The target is the hemerythrin-like domain-containing protein of Carbonactinospora thermoautotrophica.

Target sequence: MTRRPETLTSLLCAYHRDLGWLFGALGQIDHPEREERLVGKLVLEMLRHFMIEERYLHPIVTQAFRDGVTRVREERVERDHAEEAMRMLERVDLSDQRAEELLHALGQGFERHVEFQEEELFPALERTLSPNQLAALARAAAQTREPGASHSHPMAPGGKSDLLTPREGLVDRIHQALWQQWAAR

Starting minibinder: MSKYLKAIDDLFDKVEKAENIDKESFREAIKYALKAIESDDDEEYDYYFNKLSKVLNRYGIKIEPIR

None of these binders was made or tested; all structures and binding effects are predictions.

Step 1. The starting design is the first parent, meaning the best design so far. Its loop residue A18 has no steady target contact. Does A18G improve the predicted fit with the target?

Result: No, predicted binding worsens, and the binder cannot be placed with confidence. Glycine may make the loop too flexible.

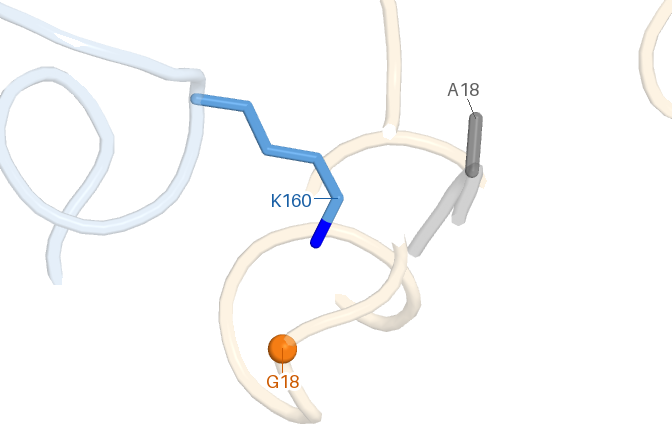
A18G overlaid on the parent's pose near target K160, with old side chains gray, new ones orange and target residues blue. Dashes in these pictures mark polar contacts in a single prediction; only those that persist from model to model count as bonds in the text.

Step 2. Binder K3 grazes target E36, binder E19 has no stable contact, and binder R27 packs against target A184 and hydrogen-bonds through its backbone to Q181. Do K3M, E19L and R27K together hurt predicted binding?

Result: Yes, badly, and no reliable pose emerges. Replacing charged residues with hydrophobic ones could disturb the binder's surface, but no single mutation can be blamed.

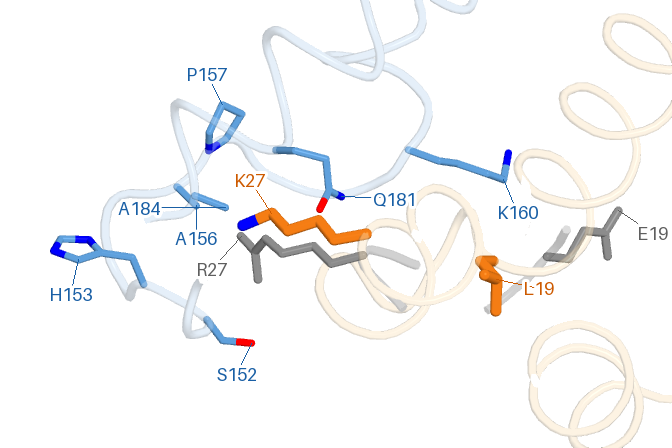
R27K and E19L overlaid on the parent's pose, with target residues including K160, Q181 and A184.

Step 3. Binder D9 lies against target L170 and R173, making a salt bridge and a backbone hydrogen bond to the arginine. Binder A36 has no steady contact. Do D9E and A36V do anything to predicted binding?

Result: Yes, they strengthen it greatly, and this becomes the parent. E9 keeps its packing and salt bridge with R173 but loses the hydrogen bond and L170, and nears the like-charged target E90. Binder M1 loses its backbone bond to E90, and V36 stays off the interface. These contacts don't explain the gain, though glutamate's greater helix propensity or internal packing by valine might.

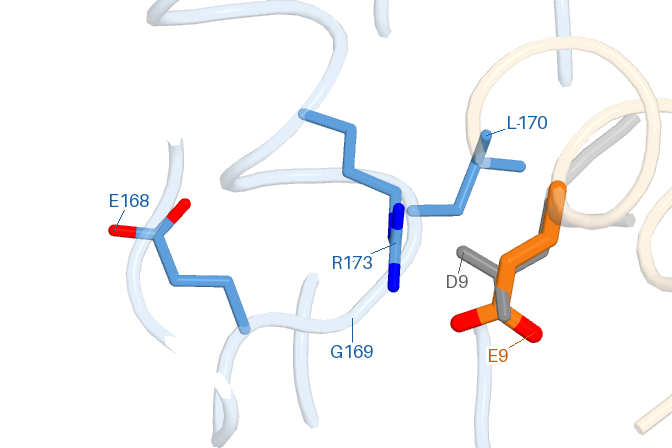
D9E with target E168, G169, L170 and R173.

Step 4. L34, in the binder's second helix, rests on target A177 and L178. Is L34W expected to damage binding?

Result: It is; predicted binding suffers severely, with no dependable pose. Tryptophan is probably too bulky for a patch that suits leucine.

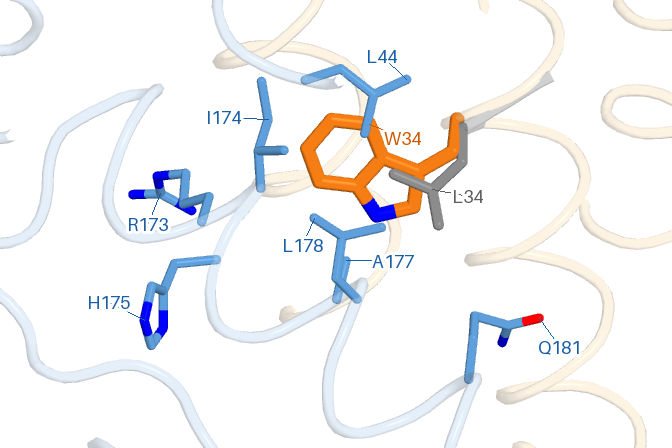
L34W overlaid on the parent's pose, with target residues including A177, L178 and Q181.

Step 5. Binder F26, in the same helix, touches target Q180. Does F26W help or harm predicted binding?

Result: Neither, really, so the parent stays. W26 also touches Q180, suggesting that the larger ring has room but gains nothing useful.

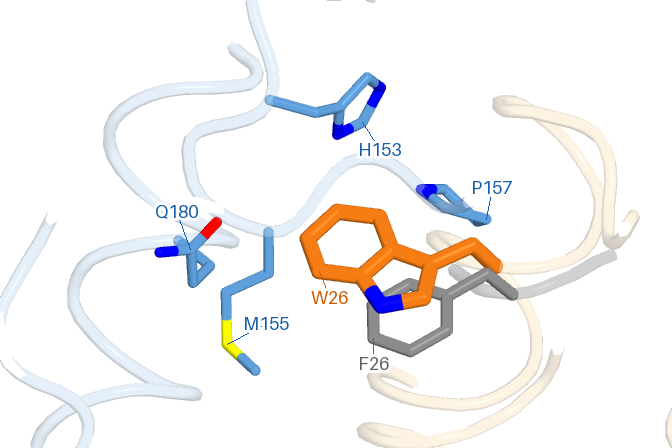
F26W with target H153, M155, P157 and Q180.

Step 6. Binder Y4 packs against target E36 and R37, and its backbone hydrogen-bonds to E36. Binder E9 pairs with target R173 and lies near E90. Imagine the parent with Y4F and E9F: how would its predicted affinity compare?

Result: Much lower. F4 keeps only R37. F9 packs against target L170, R173 and I174 and makes a backbone bond to R173, but cannot form the salt bridge. Binder F12 loses L170 and I174, and binder I37 loses target G40, while binder M1 and L5 pick up L170 and G40 respectively. The new ring may displace established packing, although either mutation could cause the loss.

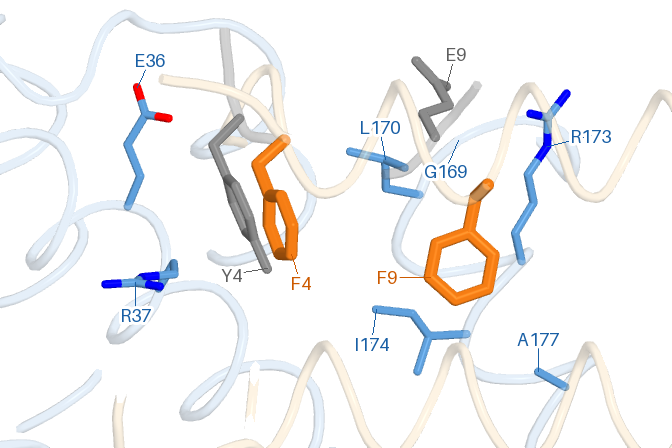
E9F and Y4F with target residues including E36, R37, L170, R173 and I174.

Step 7. Binder F26 still touches target Q180. Does F26M improve the modelled fit?

Result: No, predicted binding is about the same, and the parent is kept. M26 has no lasting target contact. Since tryptophan is also neutral here, touching Q180 seems to matter little.

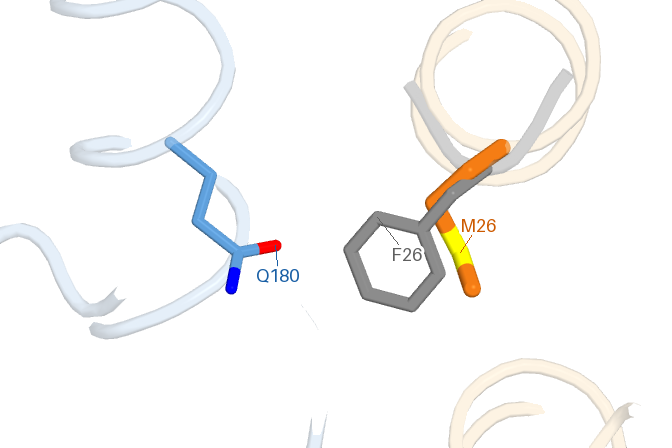
F26M with target Q180.

Step 8. Binder Y4 lies against target E36 and R37, with a backbone bond to E36. Does Y4Q hurt predicted binding?

Result: Yes, considerably. Q4 touches both residues but loses the hydrogen bond, and binder E9 stops packing on target R173. The bond also vanishes in the design with F4, so tyrosine may hold the start of the first helix in a position that neither replacement preserves.

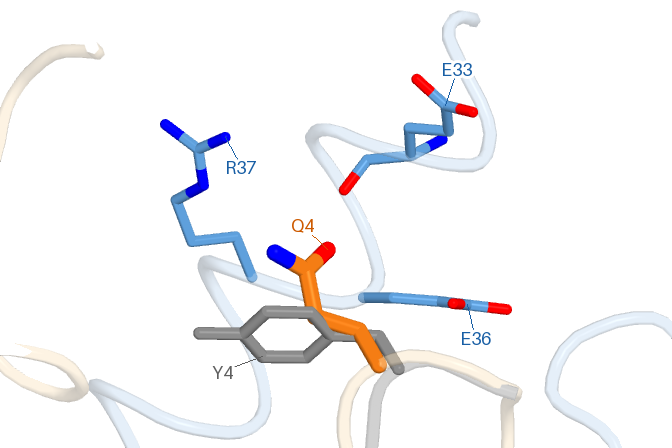
Y4Q with target E33, E36 and R37.

Step 9. Binder L34 covers target A177 and L178. Does L34E change predicted binding at all?

Result: Yes, it weakens it sharply, leaving the pose uncertain. Burying a charge against nonpolar residues is likely costly. Taken with L34W, this suggests that the site needs a hydrophobic side chain of moderate size.

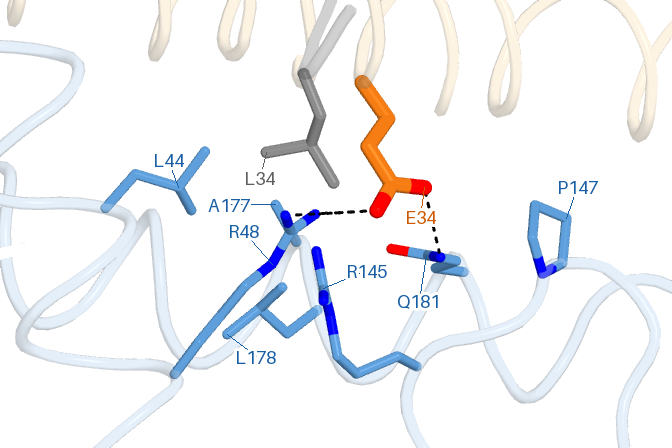
L34E overlaid on the parent's pose, with target residues including L44, R48, A177 and L178.

Step 10. Binder I8 contacts target L170, and binder I30 contacts target A177 and Q181. Do I8V and I30L damage binding in the prediction?

Result: They don't; predicted binding holds steady, and the parent stays. V8 still reaches L170, while L30 keeps A177 and trades Q181 for Q180. These conservative swaps appear to preserve the hydrophobic face.

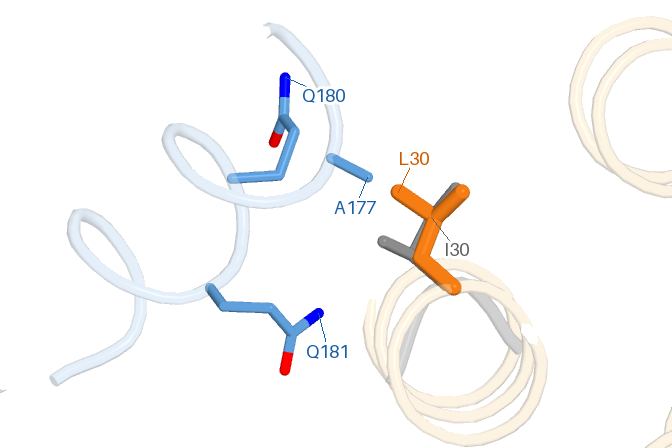
I30L with target A177, Q180 and Q181.

Step 11. At the binder's N-terminus, M1 touches target E90 and S2 touches target E36. Binder D41, in a loop, only brushes target R37. Do M1H, S2R and D41W help or harm predicted binding?

Result: They help, and all three pass into the new parent. H1 rests against target D93. R2 packs on E90 and hydrogen-bonds to its backbone, while its own backbone bonds to E36. Binder K3 and L5 also gain backbone bonds to E36, and L5 packs against it. W41 has no steady contact. Better anchoring on this acidic patch is a plausible cause, but the mutations' contributions cannot be separated.

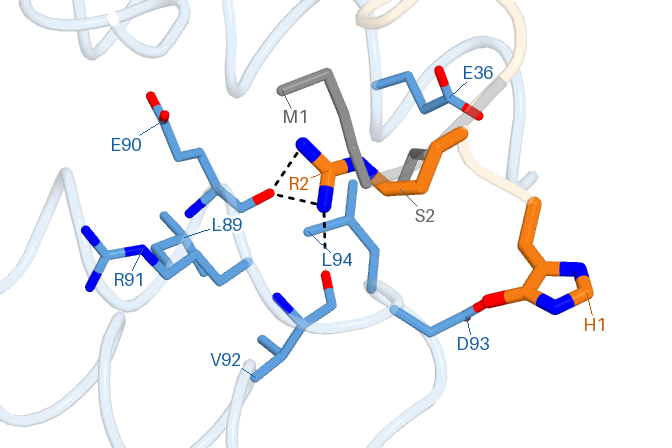
S2R and M1H with target residues including E36, E90, V92 and D93.

Step 12. Y45, in the binder's third helix, makes no steady target contact. If the parent differed only by Y45E, how would its predicted affinity compare?

Result: Far lower, with no trustworthy pose. Interface contacts don't account for this; the tyrosine may support the binder's own fold.

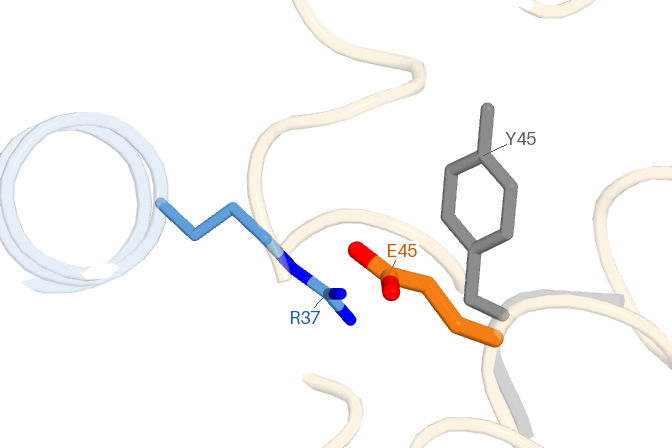
Y45E overlaid on the parent's pose near target R37.

Step 13. Binder I37, in the second helix, nestles against target G40, L44 and I174. Does I37Y improve the predicted complementarity?

Result: No, predicted binding is much worse, and the binder finds no convincing position. A long ring with a polar tip probably fits poorly in this close, nonpolar site.

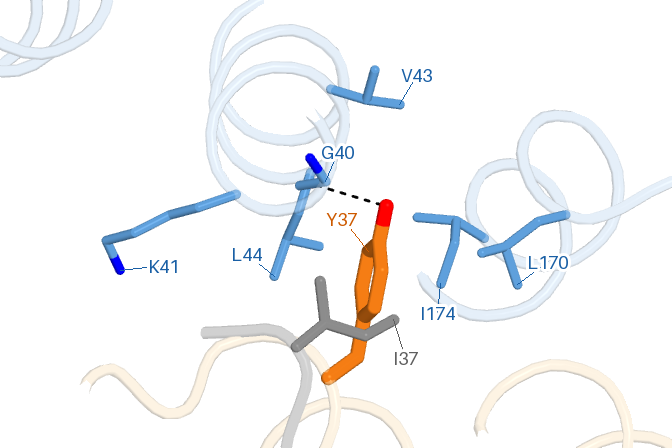
I37Y with target G40, K41, V43, L44, L170 and I174.

Step 14. Binder I8 touches target L170, binder K17 has no stable contact, and binder I37 sits against target G40, L44 and I174. Do I8F, K17Y and I37S hurt predicted binding?

Result: Yes, heavily, and the pose is unresolved. Serine may leave the nonpolar site underfilled, and phenylalanine may crowd L170, but none of these mutations is tested alone.

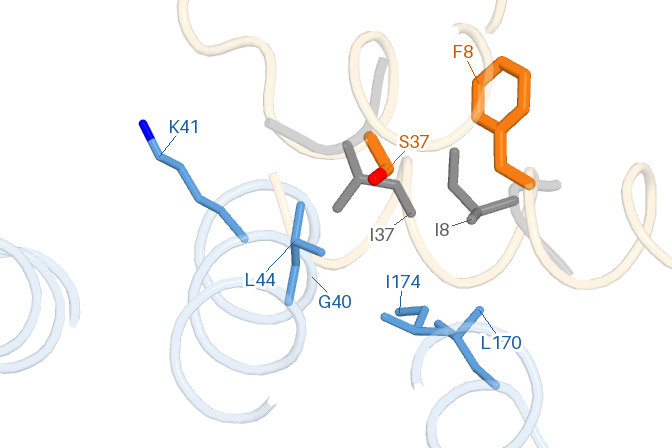
I37S and I8F overlaid on the parent's pose, with target G40, K41, L44, L170 and I174.

Step 15. Binder E38 forms a salt bridge with target R48, packs on L44, bonds through its backbone to K41 and lies near the like-charged E45. Binder Y45 has no steady contact. Do E38K and Y45R have any effect on predicted binding?

Result: Yes, they weaken it greatly, and no clear pose remains. Lysine could be repelled by target R48 and K41. However, replacing Y45 alone is already very costly in step 12, so the charge reversal may not be responsible.

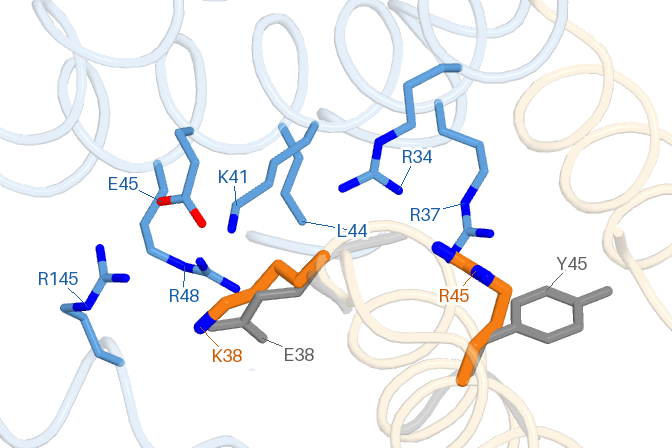
E38K and Y45R overlaid on the parent's pose, with target residues including R37, K41, E45 and R48.

Step 16. Binder A33, in the second helix, makes no steady target contact. Is A33L expected to damage binding?

Result: It isn't; predicted binding improves, and the mutation is kept. L33 stays off the interface too, while binder R2 loses its backbone bond to target E36 and binder F12 loses target A177. The contacts offer no explanation, but leucine may pack the binder's core better.

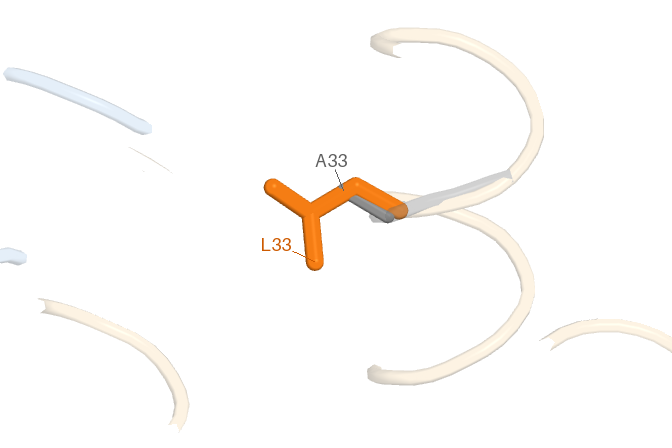
A33L, with no target residue close enough to be drawn.

The best design overall carries M1H, S2R, D9E, A33L, A36V and D41W. It has a confidently modelled interface and is predicted to bind far better than the starting design.

Final sequence: HRKYLKAIEDLFDKVEKAENIDKESFREAIKYLLKVIESDWDEEYDYYFNKLSKVLNRYGIKIEPIR

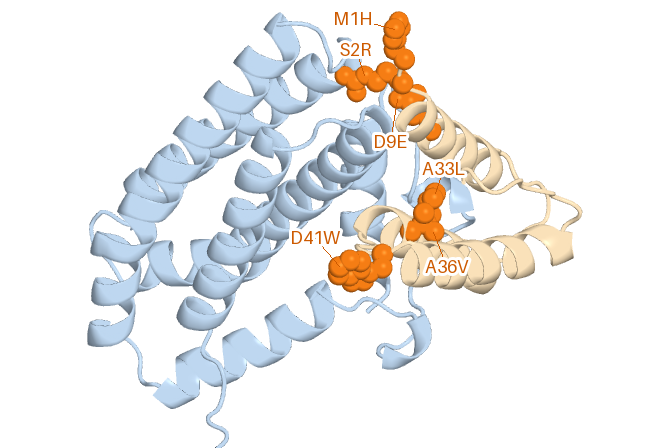
The whole final complex, with the target pale blue, the binder pale orange and side chains that differ from the start as orange spheres.

For this target, the predictions favor a center of medium-sized aliphatic side chains: binder L34 on target A177, and binder I37 against target G40, L44 and I174. Avoid large aromatics at either position and an acid at 34. Beside them, binder F12 covers target L170, R173 and I174. Positions 8 and 30 accept conservative aliphatic swaps, and 26 tolerates several large hydrophobic residues.

Around that center, the favored design sets acids against the target's basic residues: binder D13 and E16 with R173, E38 with R48, D40 with K41, and D42 with R37. These pairs are not tested individually. Binder E9 ends up packing on target L170, without its earlier salt bridge. At the N-terminus, the predictions favor keeping binder Y4 against target E36 and R37, with the backbones of residues 3 to 5 bonded to E36 and R2 reaching target E90 and V92.

Residues off the interface matter too. The predictions favor leucine over alanine at binder position 33, and argue against glycine at 18 or a charged replacement for Y45, probably because the binder must hold its shape to present this surface.